# Recognition of a YEATS domain by a minibinder

The target was the YEATS domain of transcription initiation factor TFIID subunit 14 from Schizosaccharomyces pombe: MTTVKRTVRLITDQNVLPGGEAAVLNDQSFPVREWSIKLVCLNPQGEETDASFVDRVTYKLHPTFQNPTRTIRKPPFQIKEQGWGEFEMEIIIYYADKGGEHRFLHYLHFQQEHYHEDIELNINATRPGLLKALTAT

The starting binder had 71 residues: MTEEEVERLARAFLQMWQFAKEQHPDAEEVKILLSKNGKRDTYPVKPSGKSPEEALEEIKEIIRKWAEANQ

Predicted structure:
């Protein structure tokens, strides 16, 4: 029985749309923002690499988004959207070879244009395809 | 603008429209501000008397007409 530790980095980028699109409510302007989230792995040197042991990432967005459950199958598992509001989403990282998953909540906020969260994964590496993906260079 | 781009932007505005409907029941309107090359245009969308689906289609039509006028 082999538990393998990997650190992944969830990277968020956001900015106000360059055109200045906004909603106005009670004479207050609320700019529309574009944002993106992606997932990478950290090697032992702290460098960003593809999270190749991940089969897919599912983003469960706020209900006001079209098709709010989004699954991305290609590294860096990136999603891009537009909105005005901060919200909490559920993110599900599925490991290769049906080797399990990790679920967590992510708070999308607009306090910084670029930020990340590092997550330590404890992976049960008993599935042969998952073990192979975890040990590949 | 593609229809995918219209939908995405319209849904960003719909989020504010729903916020206004739920949290500011006395608000008469939400204004959509669209801008290109420093020119700003505003379009009112009322919170009352329509469903989210009706509001979405109204906002999409506003964006389409704006995009045609400002190519």

The binder's first helix lay across target Thr64 to Gln66, Glu81 to Trp84, and a nonpolar patch including Ala23, Leu25 and Phe30. Its first strand paired, backbone to backbone, with target Ala22 and Val24.

Every structure and effect reported here came from prediction, not measurement. Each round altered the template, meaning the best design so far. Changed residues always belong to the binder.

## The paired strand and the middle of the helix

Round 1 changed Glu7 to His, Val30 to Tyr and Leu33 to Thr. On the target, Glu7 had touched Gln66, Val30 had grazed Ala23 to Leu25, and Leu33 had covered Ala22 and Val24. Introduced into the template, the changes produced a slight loss in predicted binding. Tyr30 reached target Ala23, while Thr33 kept only its backbone hydrogen bond. Binder Lys31 also stopped packing against target Val24, so a looser strand may have been responsible.

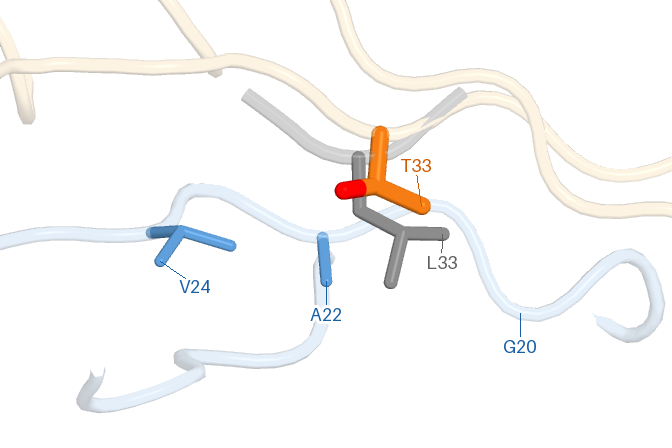
Leu33 (gray) to Thr (orange), beside target Gly20, Ala22 and Val24 (blue). The close-ups each come from a single predicted structure, whose polar contacts are dashed; some don't hold up in repeat predictions, and the text doesn't count them.

Round 2 changed Gln18 to Lys, Phe19 to Tyr and Leu33 to Ser. Gln18 had skimmed target Thr64, Phe19 had rested on Leu25 and Trp84, and Leu33 on Ala22 and Val24. In the model this looked like an improvement, and it became the template. Lys18 hydrogen-bonded to the target's Thr64 backbone, Tyr19 kept both partners, and Ser33 held target Ala22. The new bond plausibly helped, though no change was tested alone.

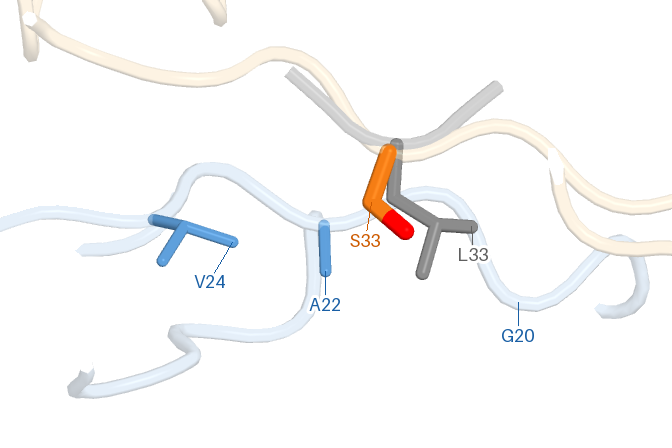
Leu33 to Ser, beside target Gly20, Ala22 and Val24.

Round 3 changed Lys18 to Gln, Tyr19 to Gln and Lys31 to Ile. Their respective target partners had been Thr64, the Leu25 and Trp84 pair, and Val24. Carrying these changes, the binder was expected to attach far less firmly. No reliable arrangement emerged, although removing a ring from a nonpolar surface was a plausible cost.

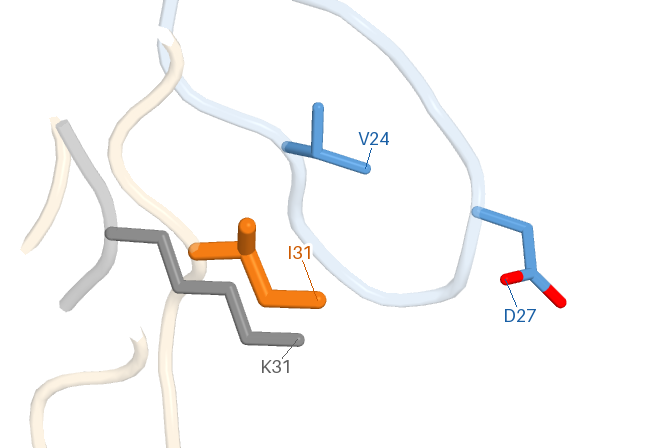
Lys31 to Ile, near target Val24 and Asp27.

Round 4 changed Gln15 to Leu and Tyr19 to Ile. Gln15 had touched target Thr64, Phe65 and Trp84 and bonded to the Gln82 backbone, while Tyr19 had spanned target Leu25 and Trp84. Introducing the pair greatly decreased predicted affinity. The binder could not be placed with confidence, perhaps because these aliphatic side chains supplied neither a hydrogen bond nor a flat ring.

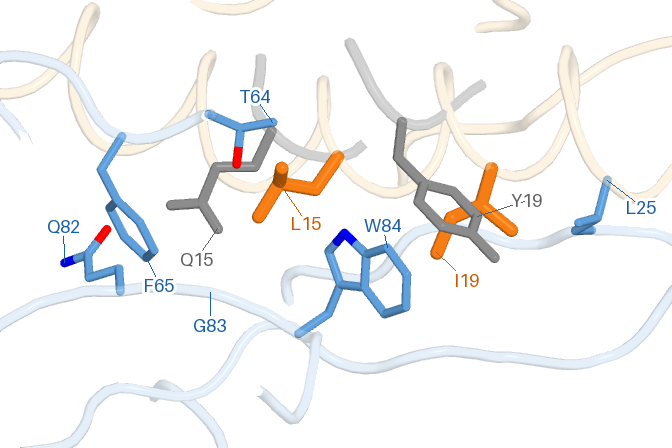
Gln15 to Leu and Tyr19 to Ile, among target Leu25, Thr64, Phe65, Gln82 and Trp84.

Round 5 changed Gln15 to Glu, Lys31 to Ile and Ala55 to Val. Gln15 had bonded to target Gln82 and Lys31 to target Val24; Ala55 had no regular partner. The result was much weaker computed binding, with an uncertain geometry. Charged glutamate cannot donate a hydrogen bond as glutamine does, but Ile31, shared with round 3, was equally suspect.

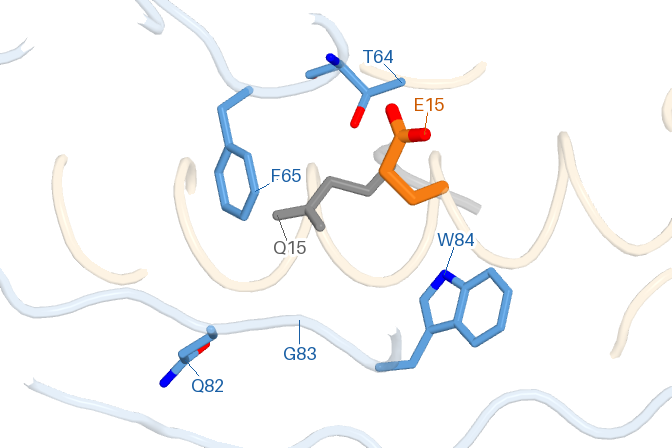
Gln15 to Glu, among target Thr64, Phe65, Gln82 and Trp84.

## The strand's flanks and the helix face

Round 6 changed Arg8 to Gln, Ala27 to Phe and Lys31 to Leu. On the target, Arg8 had touched Gln82, Ala27 had brushed Leu25 and Asn26, and Lys31 had lain on Val24. Placed in the template, the changes produced a large predicted loss in binding. Gln8 kept its partner and Phe27 packed more fully, but Leu31 retained only backbone pairing. Binder Ala12 and Gln15 also lost hydrogen bonds, and together these losses apparently outweighed the added packing.

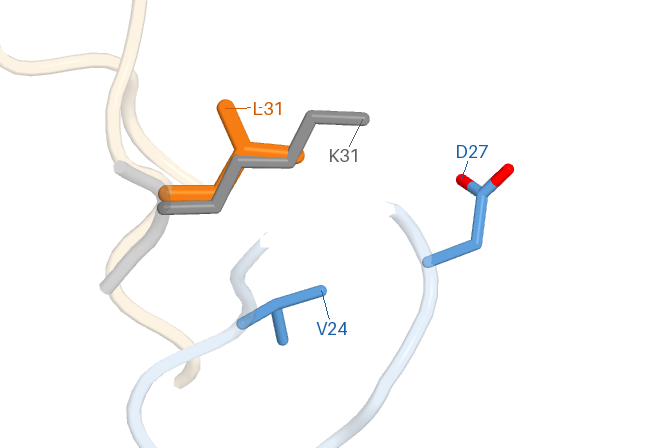
Lys31 to Leu, near target Val24 and Asp27.

Round 7 changed Ala20 to Ile, Leu34 to Tyr and Ser35 to Glu. These had met target Leu25, Glu21 and, faintly, Gly19. The modelled mutant looked like a long step backward and had no dependable placement. Crowding at target Leu25 or repulsion near target Glu21 was conceivable.

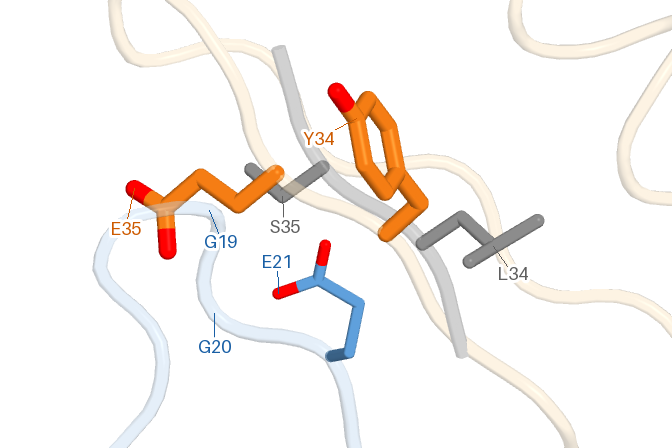
Leu34 to Tyr and Ser35 to Glu, beside target Gly19, Gly20 and Glu21.

Round 8 changed Gln15 to Ser and Lys18 to Leu, replacing side chains bonded to the target backbone at Gln82 and Thr64. So altered, the binder was predicted to attach about as firmly, and the template stood. Both new residues touched target Thr64, Ser15 bonded to target Trp84, and binder Arg8 formed a salt bridge with target Glu81. New polar contacts seemingly compensated for the old.

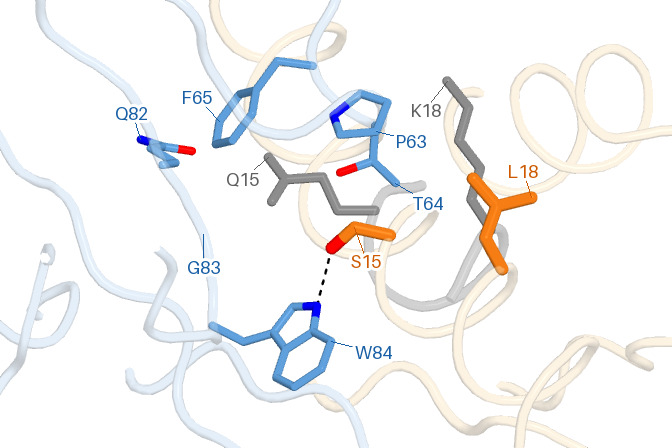
Gln15 to Ser and Lys18 to Leu, among target Thr64, Phe65, Gln82 and Trp84.

Round 9 changed Ala12 to Asn, Lys31 to Asn and Ser35 to Tyr. On the target, Ala12 had engaged Gln82 and Trp84, Lys31 had held Val24, and Ser35 had grazed Gly19. These substitutions sharply decreased computed affinity and left the complex ill defined. Position 12 may have lacked room for asparagine, though losing Lys31 could also explain the result.

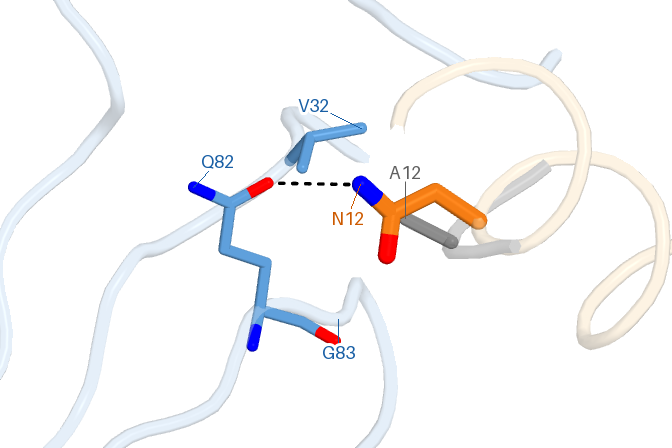
Ala12 to Asn, near target Val32, Gln82 and Gly83.

## The loops at target Gln66 and Asn26

Round 10 changed Arg11 to Asn and Lys65 to Arg. Arg11 had lain against target Gln66 and hydrogen-bonded to it; Lys65 had made no lasting contact. What the pair produced was tighter predicted binding, and both were carried forward. Asn11 scarcely reached target Gln66, which now met binder Leu14 and bonded to Lys18. The shorter side chain may have freed Gln66 for these partners.

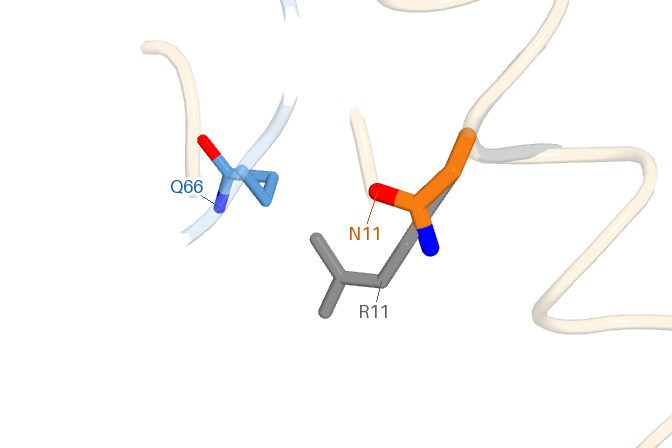
Arg11 to Asn, beside target Gln66.

Round 11 changed Leu14 to Val, Lys36 to Arg and Trp66 to Phe. Only Leu14 had consistently touched the target, at Gln66. In the template, they produced essentially no net change in modelled binding and were not kept. Val14 lost that contact, which was presumably either minor or offset by gains such as binder Gln15 meeting target Trp84.

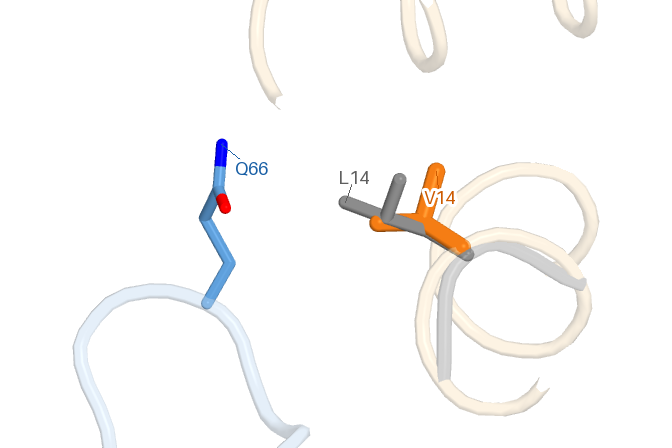
Leu14 to Val, beside target Gln66.

Round 12 changed His24 to Val, Tyr43 to Phe and Pro47 to Leu. His24 had touched target Leu25 and bonded to Asn26; the others had no persistent target partners. The prediction looked like an improvement, and this became the template. The new valine only brushed those residues, while binder Arg8 gained packing against target Glu81. The contacts did not readily explain the gain.

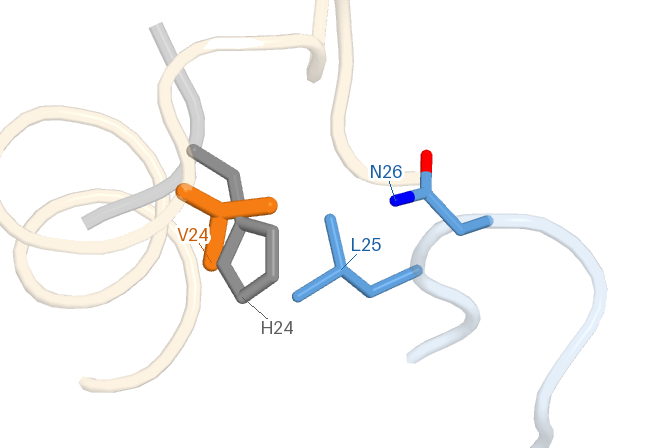
His24 to Val, beside target Leu25 and Asn26.

## The nonpolar patch and its surroundings

Round 13 changed Tyr19 to Phe, Ile32 to Val and Ser33 to Leu. Tyr19 had covered target Leu25 and Trp84; Ile32 had skimmed target Ala22, with which Ser33 paired. With these changes, the binder was expected to attach less firmly. Leu33 regained target Val24 and position 32 behaved as before, but Phe19 lost target Leu25 and binder Arg40 lost its bond to target Gly20. Since phenylalanine had reached Leu25 in the starting design, a shift in seating may have been involved.

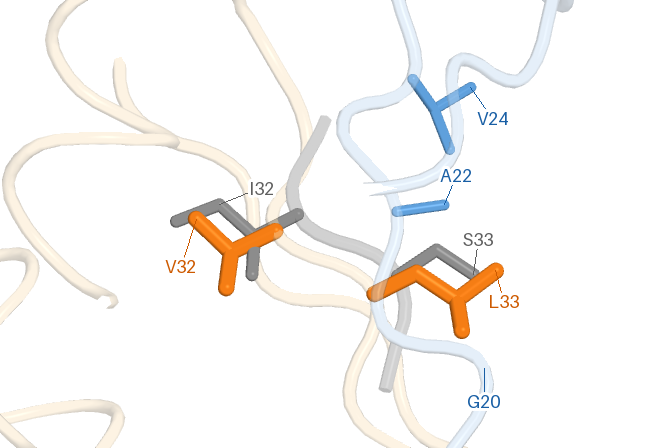
Ser33 to Leu and Ile32 to Val, beside target Gly20, Ala22 and Val24.

Round 14 changed Arg8 to Thr, Leu14 to His and Met16 to Ile. On the target, Arg8 had touched Glu81 and Gln82, Leu14 had met Gln66, and Met16 had nestled among Ala23, Leu25, Phe30 and Trp84. Introducing them greatly decreased predicted affinity. Thr8 kept only Gln82, His14 hardly met Gln66, and both Ile16 and binder Tyr19 lost target Leu25. Branched isoleucine perhaps lacked methionine's reach.

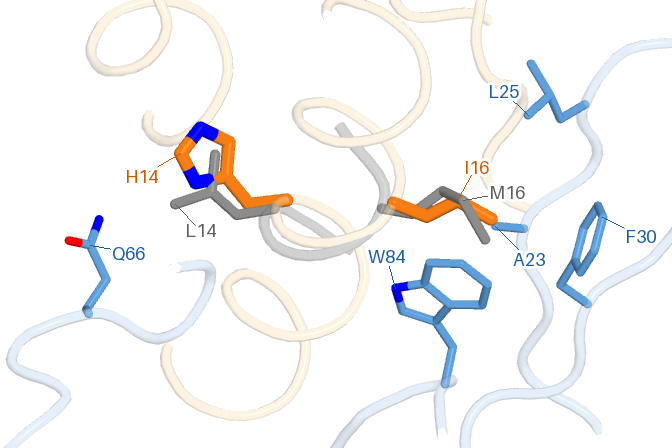
Met16 to Ile and Leu14 to His, with target Ala23, Leu25, Phe30, Gln66 and Trp84.

Round 15 changed Gln15 to Met, Lys18 to Gln and Lys31 to His. On the target, Gln15 had bonded to Gln82, Lys18 to Thr64 and Gln66, and Lys31 to Val24. What followed was far weaker modelled binding. Met15 added packing against target Trp84, but positions 15 and 18 lost their hydrogen bonds, and His31 kept only backbone pairing. Extra nonpolar contact seemed a poor substitute.

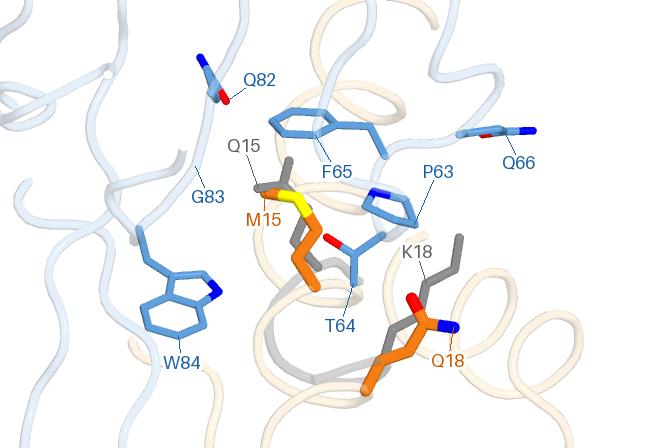
Gln15 to Met and Lys18 to Gln, among target Thr64, Phe65, Gln66, Gln82 and Trp84.

Round 16 changed Phe13 to Ile, Val30 to Phe and Lys31 to Leu. On the target, Phe13 had covered Ala22, Ala23 and Val32, Val30 had grazed Ala23 to Leu25, and Lys31 had lain on Val24. Added to the template, these produced a large loss in computed binding. The new phenylalanine met target Ala23 and Leu25, but Ile13 scarcely reached its partners and Leu31 kept only its backbone bond. Thinner packing along the target strand probably contributed.

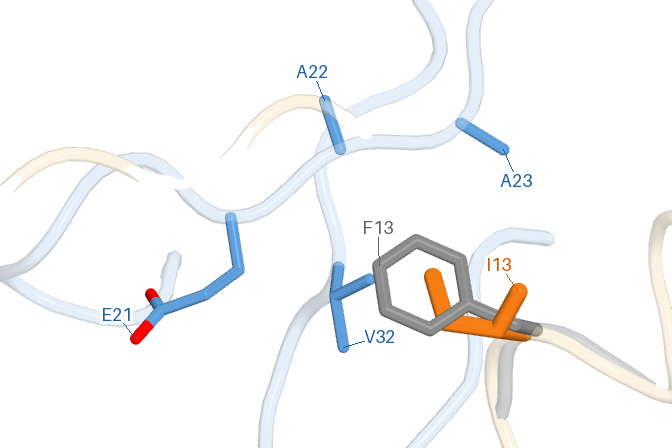
Phe13 to Ile, near target Glu21, Ala22, Ala23 and Val32.

## The whole interface

The best design combined the changes of rounds 2, 10 and 12, and was predicted to bind far better than the start: MTEEEVERLANAFLQMWKYAKEQVPDAEEVKISLSKNGKRDTFPVKLSGKSPEEALEEIKEIIRRWAEANQ

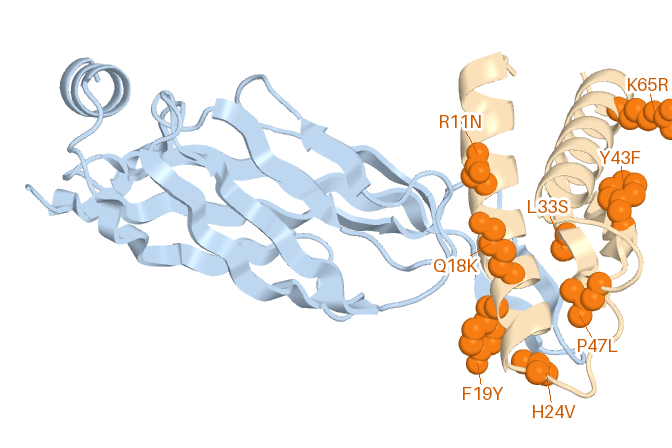
The final complex, with the target pale blue, the binder pale orange and side chains differing from the start as orange spheres.

Because changes always came in groups, preferences at single positions remain inferences. The predictions favored a binder with aromatic Phe13, flexible Met16 and aromatic Tyr19 over the target's nonpolar surface, flanked by small alanines at 12 and 20. They favored a hydrogen-bond donor at binder position 15, glutamine or possibly serine, and a short Asn11 with Lys18 reaching target Thr64 and Gln66.

On the binder strand, they favored backbone pairing through a small Ser33 and through Lys31, which also lay against target Val24. Every variant lacking that lysine fared far worse. The models likewise argued against giving up the rings at 13 and 19, placing a nonpolar or acidic residue at 15, or enlarging positions 12, 20 and 35.